An aspartate on a β-strand sits amid the hydrophobic side chains of this site, with helices on either side. The target is a nucleotidyltransferase domain-containing protein from a Deltaproteobacteria bacterium, and the binder is a 125-residue nanobody. None of these binders has been made or tested: structures and outcomes alike are computed.

Target sequence: MRHIISLSSVKAIYLNREELLEELKKACEDALKKFPTIREILLFGSLARGEETGLSDIDLFIVAENLPDNPFERIKPYFDFFADRLKIGIDIIVVNPSEKENFKELLKNSLPLIVRSKEV

Starting nanobody: QVQLVESGGGSVQAGGSLRLSCAASGTTSNILAVGWFRQAPGKEREGVAALNRFDDSTYYADSVKGRFTVSLDNAKNTVYLQMNSLKPEDTALYYCAASKYRGGFRPRPELFDYWGQGTQVTVSA

Here is the predicted structure of the unmutated complex.
């Protein structure tokens, strides 16, 4: 059964939290194919803490290497990728590995979705 | 880094209009999102309106939709909130906020890096 949530700025058409998380994990796997420099994708915010009310926005934290210095060029490709696939409101933060250290409090109760191993 | 200074608050009768301004200075080229928040006495801070600079999308809380308009003047590094058809329920301390890391849709206080001092808006019946 699909639900439309009228309380957010973006309508959501997922059946439940479990379905949303499955679609999110698929999107993350596809993201690794398109963006080979991704090292981690973490879920944070209310959905990560299990505190969602209705279909809250998805809060994604992406750690990647070789990011452009221009913040618009840095974020837009990832935002467009996930927004197109998930059809729900997203908040996204994209940082290099050294910048991740500035977000310890934000990531305190995060859920890792992707952690890329170093492989040859 | 970035400093935000609000102005334009004041007292107005219900049905009136106000325009808030938020002057930004410092390294503003890194700002990806700007937003307006408000906090009434005894209530939590809530997102009112936001503008995403990389696609120009806007967000409005349901309580203000159709009455408030957020806009950006890049030449002046100034964000505006035009508030029309004001109601007593709009009485609050209004804050401007900005984020340099966030590509988001709905304004959430924990995701904003820079904050102004706030400007008071009072709407009398």
């Amino acid at each position: 059964m699909r639900h439309i949530i009228s309380l957010s700025s973006v309508k959501a058409i997922y059946l439940n939290r479990e379905e949303l998380l499955e679609e999110l994990k698929k999107a993350c796997e596809d993201a690794l194919k398109k963006f080979p420099t991704i090292r981690e994708i973490l879920l944070f915010g209310s959905l990560a803490r299990g505190e969602e009310t209705g279909l809250s926005d998805i809060d994604l934290f992406i750690v990647a290497e070789n990011l452009p210095d221009n913040p618009f060029e840095r974020i837009k490709p990832y935002f467009d990728f996930f927004a197109d696939r998930l059809k729900i409101g997203i908040d996204i933060i994209v940082v290099n590995p050294s910048e991740k250290e500035n977000f310890k409090e934000l990531l305190k109760n995060s859920l890792p979705l992707i952690v890329r191993s170093k492989e040859v | 880094q970035v400093q935000l200074v609000e102005s334009g608050g004041g007292s107005v009768q219900a049905g009136g209009s106000l325009r808030l301004s938020c002057a930004a200075s410092g390294t503003t080229s890194n700002i990806l999102a700007v937003g307006w928040f408000r906090q009434a006495p005894g209530k939590e801070r809530e997102g009112v309106a936001a503008l995403n600079r990389f696609d120009d999308s806007t967000y409005y809380a349901d309580s203000v939709k159709g009455r408030f308009t957020v806009s950006l003047d890049n030449a002046k590094n100034t964000v505006y909130l035009q508030m029309n058809s004001l109601k007593p329920e709009d009485t609050a301390l209004y804050y401007c906020a900005a984020s340099k890391y966030r590509g988001g849709f709905r304004p959430r206080p924990e995701l904003f890096d820079y904050w102004g001092q706030g400007t008071q808006v009072t709407v009398s019946a």

Numbering runs sequentially along each chain, not by an antibody scheme. The binder's CDR1 and CDR2 face the target's helix bearing Pro71, Phe72 and Ile75, while CDR3 lies along the strand bearing that aspartate, Asp91. Each variant is built on the best design so far and compared with it.

## Variant 1: L32Y+S99N+R102Y+F105R

The binder's Leu32 (CDR1) rests on the target's Pro71, Phe72 and Ile75. In CDR3, Ser99 has no steady partner, Arg102 forms a salt bridge with the target's Asp91, and Phe105 makes a backbone hydrogen bond to it. Are these edits likely to harm binding?

No, they are predicted to help, and all four are kept. Tyr32 covers the same patch, and Tyr102 hydrogen-bonds to Asp91 while lying against it and the target's Ile93. Asn99 stays free, and Arg105 only grazes Asp91. The binder's Tyr101 also gains a backbone hydrogen bond with the target's Val94. Closer strand pairing may help, but no single edit can take the credit.

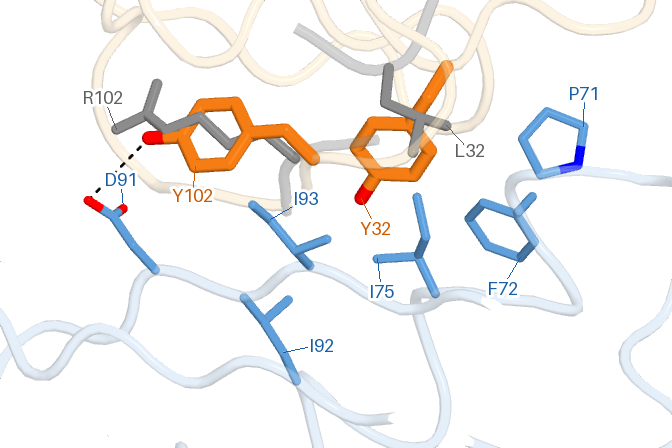
L32Y and R102Y near the target's Pro71, Phe72, Ile75, Asp91 and Ile93, with old side chains gray, new ones orange and target residues blue. Dashes in these pictures mark polar contacts in a single prediction; only those that persist from model to model count as bonds in the text.

## Variant 2: Y32F+K100R+Y101F+R108Y

Tyr32 sits on the target's Pro71 patch. In CDR3, Lys100 brushes the target, Tyr101 contacts its Val94, Val95, Glu99 and Phe103, and Arg108 forms salt bridges with its Asp59 and Asp91. Would these edits hurt how the binder sticks?

Yes, they are predicted to hurt badly. No reliable pose emerges. Two hydroxyls and a positive charge go at once, so the cause is unclear.

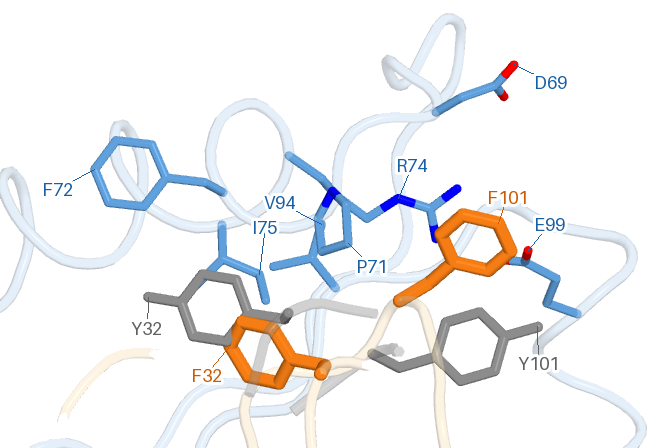
Y101F and Y32F near the target's Pro71, Phe72, Val94 and Glu99.

## Variant 3: N30D

Asn30 in CDR1 skims the target's Asp69 and Pro71. With aspartate there, how would the binder fare?

Likely better, and the edit carries forward. Asp30 only brushes Pro71, so the contacts do not explain the gain.

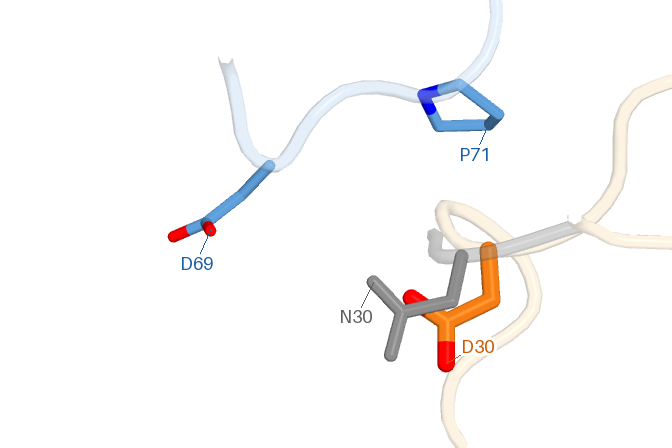
N30D beside the target's Asp69 and Pro71.

## Variant 4: Y32W

Tyr32 lies against the target's Pro71, Phe72 and Ile75. Which way does affinity move with tryptophan?

Sharply downward, by prediction, and the binder finds no convincing placement. Leucine and tyrosine have both fitted here, so the double ring is probably too bulky.

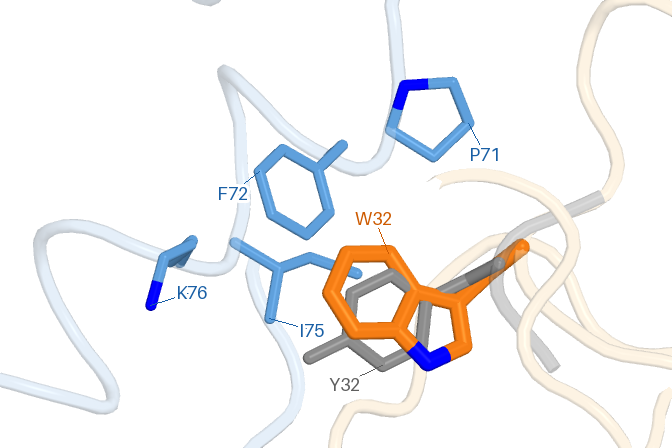
Y32W beside the target's Pro71, Phe72, Ile75 and Lys76.

## Variant 5: R53W+Y101L+R108N+L111Y

Arg53 (CDR2) leans on the target's Phe72, and Leu111 (CDR3) on its Phe44 and Leu106. Tyr101 pairs with the target's strand, and Arg108 bridges two of its aspartates. Is the binder improved?

It appears not; predicted binding worsens greatly, with no dependable pose. Four contact points change together, so none can be singled out.

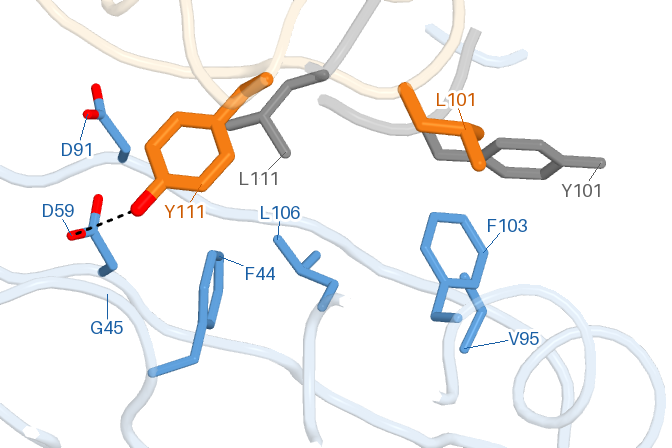
Y101L and L111Y near the target's Phe44, Val95, Phe103 and Leu106.

## Variant 6: Y101D

Tyr101 pairs backbones with the target's Val94 and rests on its Val95, Glu99 and Phe103. Is aspartate likely to be harmful?

Yes, likely very harmful, and the pose becomes uncertain. The edit probably both sacrifices packing and sets a negative charge against Glu99.

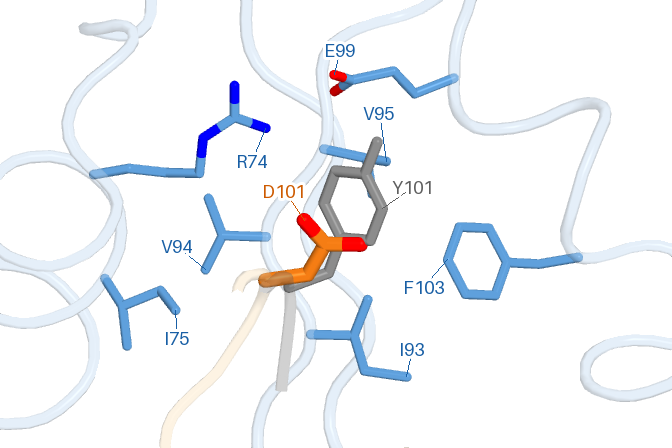
Y101D, laid onto the earlier design's pose, near the target's Val94, Val95, Glu99 and Phe103.

## Variant 7: R108N

Arg108 forms salt bridges with the target's Asp59 and Asp91. Would asparagine hurt binding?

Yes, it is predicted to hurt. Asn108 holds no steady contact, presumably lacking the reach and charge to engage the acidic pair.

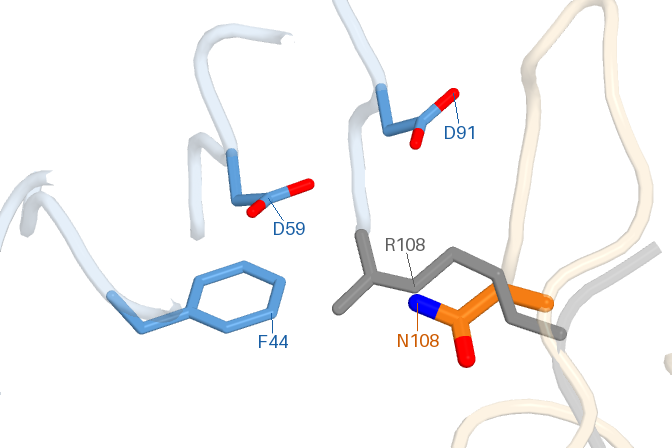
R108N near the target's Phe44, Asp59 and Asp91.

## Variant 8: Y32F+G103F+R108W+L111I

Gly103 in CDR3 pairs backbones with the target's Ile92. The binder's Tyr32 and Leu111 cover hydrophobic patches, and Arg108 holds the acidic pair. How would this variant fare?

Likely far worse, with no trustworthy pose. Losing Arg108 plausibly contributes, and a ring replacing glycine may crowd the strand, but the effects cannot be separated.

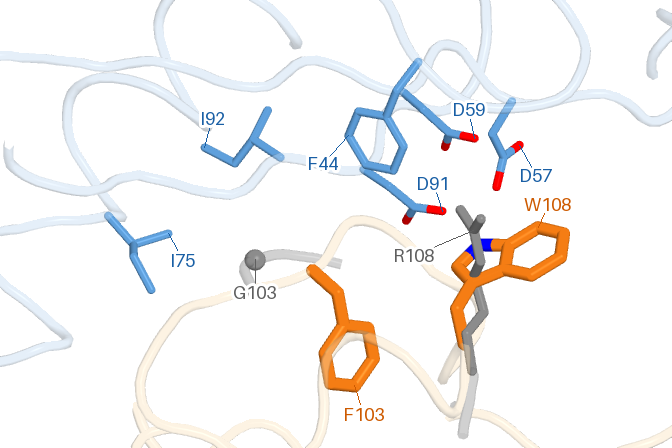
R108W and G103F, laid onto the earlier design's pose, near the target's Asp59, Asp91 and Ile92.

## Variant 9: Y101V

Tyr101 spans the target's Val94, Val95, Glu99 and Phe103. Which way does affinity move with valine?

Downward, in the model. The pose shifts, leaving Val101 just grazing the target's Asp69, Pro71 and Arg74. The binder's Tyr102 moves onto Val95 and Phe103 but lets go of Asp91. Valine seems too short to provide a useful contact of its own.

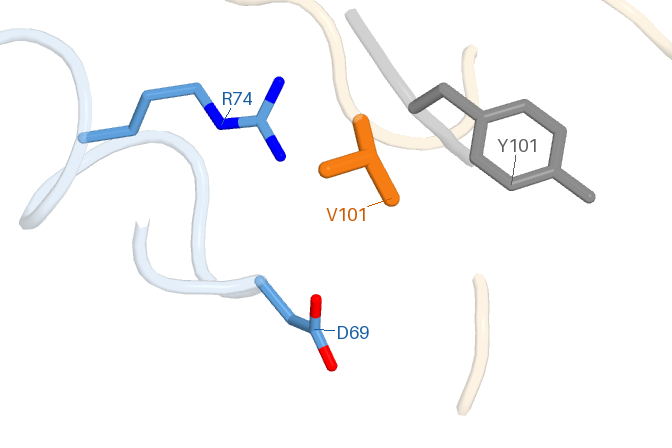
Y101V near the target's Asp69 and Arg74, with the old binder laid onto the new pose.

## Variant 10: R106K

Arg106 in CDR3 forms a salt bridge with Asp57, on a target loop. Is the binder improved by lysine?

It appears not; predicted binding barely changes, and arginine stays. Lys106 loses the bridge and only skims the target's Asp91, suggesting that this particular pairing is dispensable.

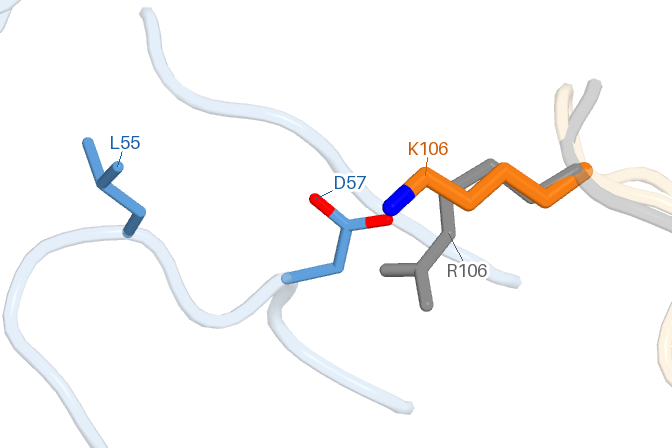
R106K near the target's Leu55 and Asp57.

## Variant 11: L111Y

Leu111 nestles against the target's Phe44 and Leu106. Is tyrosine likely to be harmful?

Yes, likely harmful. Tyr111 keeps both partners, so the contacts give no clear reason; a larger, more polar ring may fit less comfortably.

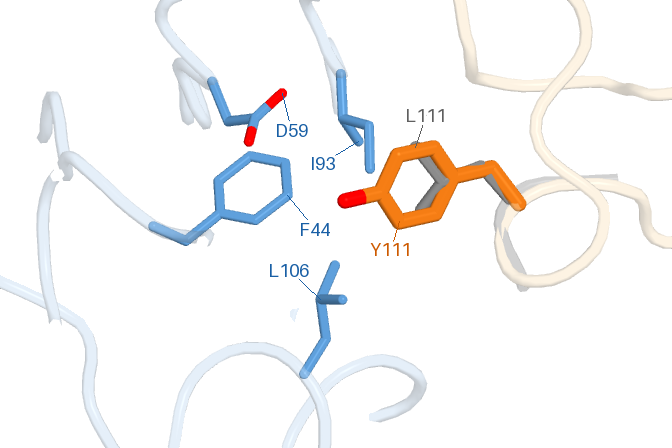
L111Y beside the target's Phe44 and Leu106.

## Variant 12: R106N

Arg106 pairs with the target's Asp57. Would asparagine hurt how the binder sticks?

Yes, it is predicted to hurt greatly, and no credible pose remains. Since lysine is tolerated without the bridge, a long, positive side chain near this acidic region seems to be what counts.

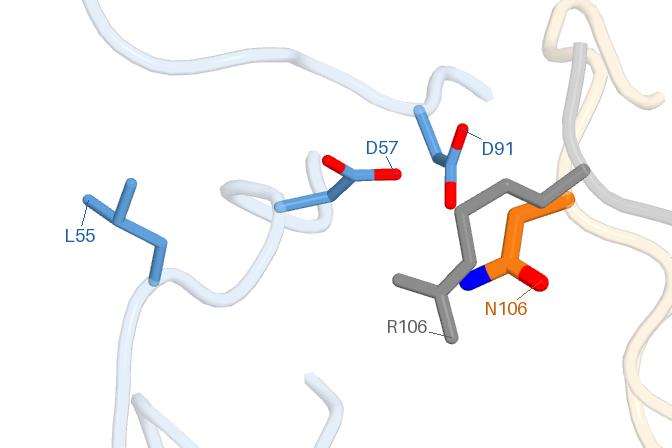
R106N near the target's Leu55, Asp57 and Asp91.

## Variant 13: Y101K

Tyr101 pairs with the target's Val94 and lies against its Val95, Glu99 and Phe103. With lysine, how would the binder fare?

Likely better, and the edit is kept. The pose shifts: Lys101 forms a salt bridge with Glu99 and a backbone hydrogen bond with the target's Arg74. The binder's Tyr102 leaves Asp91 and takes over the Val94 pairing, while its Gly103 releases the target's Ile92. Lysine probably succeeds by offering the reach and positive charge that valine and aspartate lack.

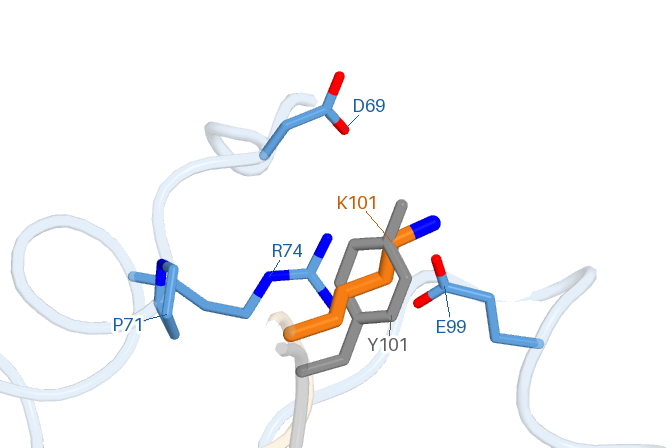
Y101K near the target's Arg74 and Glu99, with the old binder laid onto the new pose.

## Variant 14: D30V+F54V+K101W+R105L

Asp30 skims the target's Pro71 region, and Phe54 (CDR2) covers its Phe72, Ile75, Lys76 and Phe79. Lys101 bridges to the target's Glu99, and Arg105 holds its Asp91. Which way does affinity move?

Steeply downward, as computed, with no settled pose. Losing the salt bridge and shrinking Phe54 are both plausible causes.

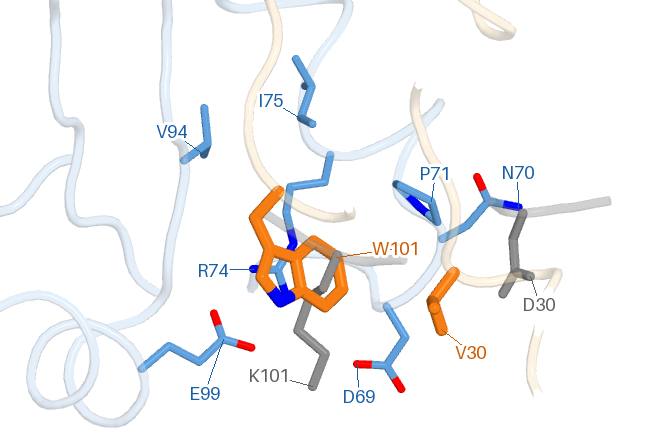
K101W and D30V near the target's Asp69, Pro71, Arg74 and Glu99.

## Variant 15: Y32L+N99S+K101I+L111F

Tyr32 covers the target's Pro71 patch, Asn99 is free, and Lys101 engages the target's Arg74 and Glu99. Leu111 now rests on the target's Ile93 and Phe103. Is the binder improved?

It appears not; predicted binding falls greatly, and the placement is unreliable. Isoleucine cannot form the Glu99 bridge, though the other edits may share the blame.

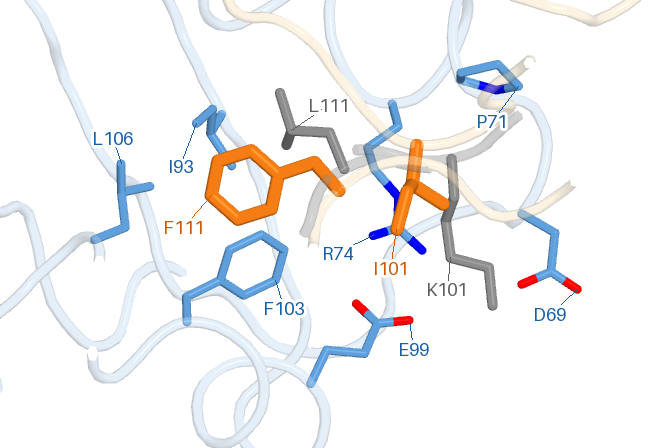
L111F and K101I, laid onto the earlier design's pose, near the target's Ile93, Glu99 and Phe103.

## Variant 16: D56G

Asp56 in CDR2 has no steady target contact. Is glycine likely to be harmful?

No, likely neutral, and aspartate stays. Gly56 makes no lasting contact either, which fits a position outside the interface.

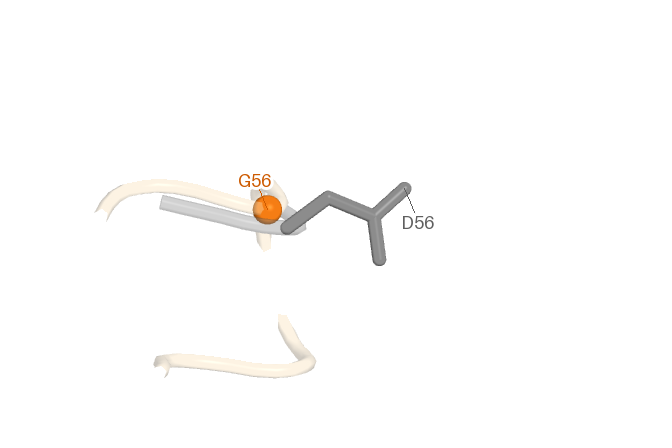
D56G, with no target residue close enough to be drawn.

## Variant 17: I31L+Y32L+A33T+K101I

In CDR1, Ile31 brushes the target's Phe72, Tyr32 covers the Pro71 patch, and Ala33 has no steady partner. Lys101 bridges to the target's Glu99. Would these edits hurt binding?

Yes, they are predicted to hurt severely, leaving no reliable pose. Y32L and K101I recur from variant 15, making them suspects, but neither is tried alone.

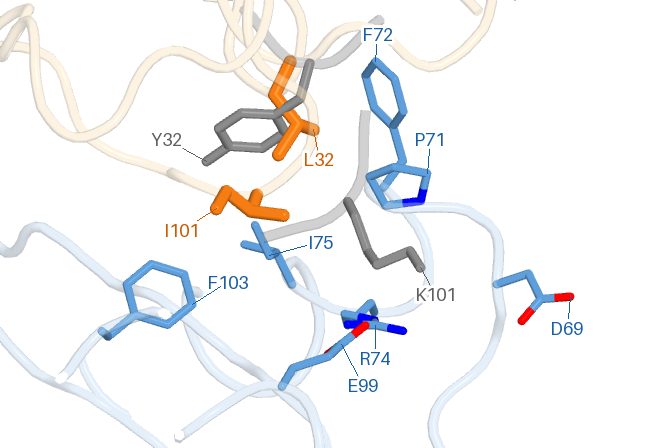
K101I and Y32L near the target's Pro71, Phe72, Ile75 and Glu99.

## What this target wants

The best design overall is variant 13, carrying N30D+L32Y+S99N+Y101K+R102Y+F105R. It is predicted to bind far better than the start, with moderate confidence in its interface.

Final nanobody: QVQLVESGGGSVQAGGSLRLSCAASGTTSDIYAVGWFRQAPGKEREGVAALNRFDDSTYYADSVKGRFTVSLDNAKNTVYLQMNSLKPEDTALYYCAANKKYGGRRPRPELFDYWGQGTQVTVSA

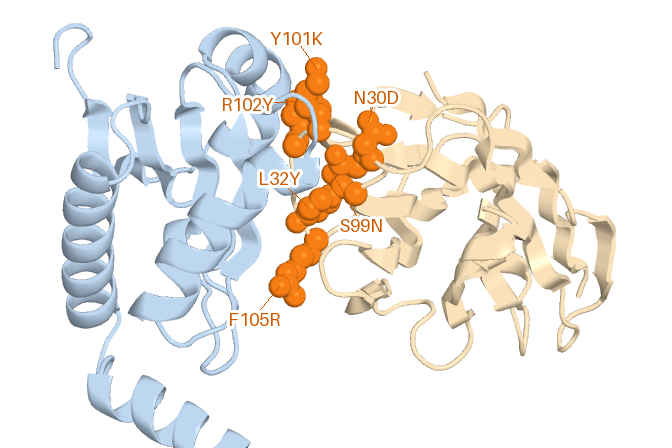
The final complex, with the target pale blue, the binder pale orange and side chains that differ from the start as orange spheres.

On the target's helix from Pro71 to Phe79, the predictions favor aromatic cover from the binder's Tyr32 and Phe54, with Arg53 alongside. Along the strand, they favor backbone hydrogen bonds from the binder's Tyr102, Gly104 and Arg105 to the target's Val94, Ile92 and Asp91, respectively. The binder's Tyr102 and Leu111 also pack against the target's Phe103.

Long, positive side chains are favored in CDR3: lysine at 101 for the target's Glu99, arginine or lysine at 106, and arginine at 108. The last two positions were probed before the pose shifted; in the final model, Arg108 lies against the target's Phe44 and Leu106, and the Asp57 bridge is absent. Aspartate at binder position 30 is also favored, for unclear reasons.

The predictions argue against tryptophan at 32, aspartate or valine at 101, asparagine at 106 or 108, and tyrosine at 111. Every combination that replaces the binder's residue 101 or 108 along with other contact residues is also predicted to bind far worse.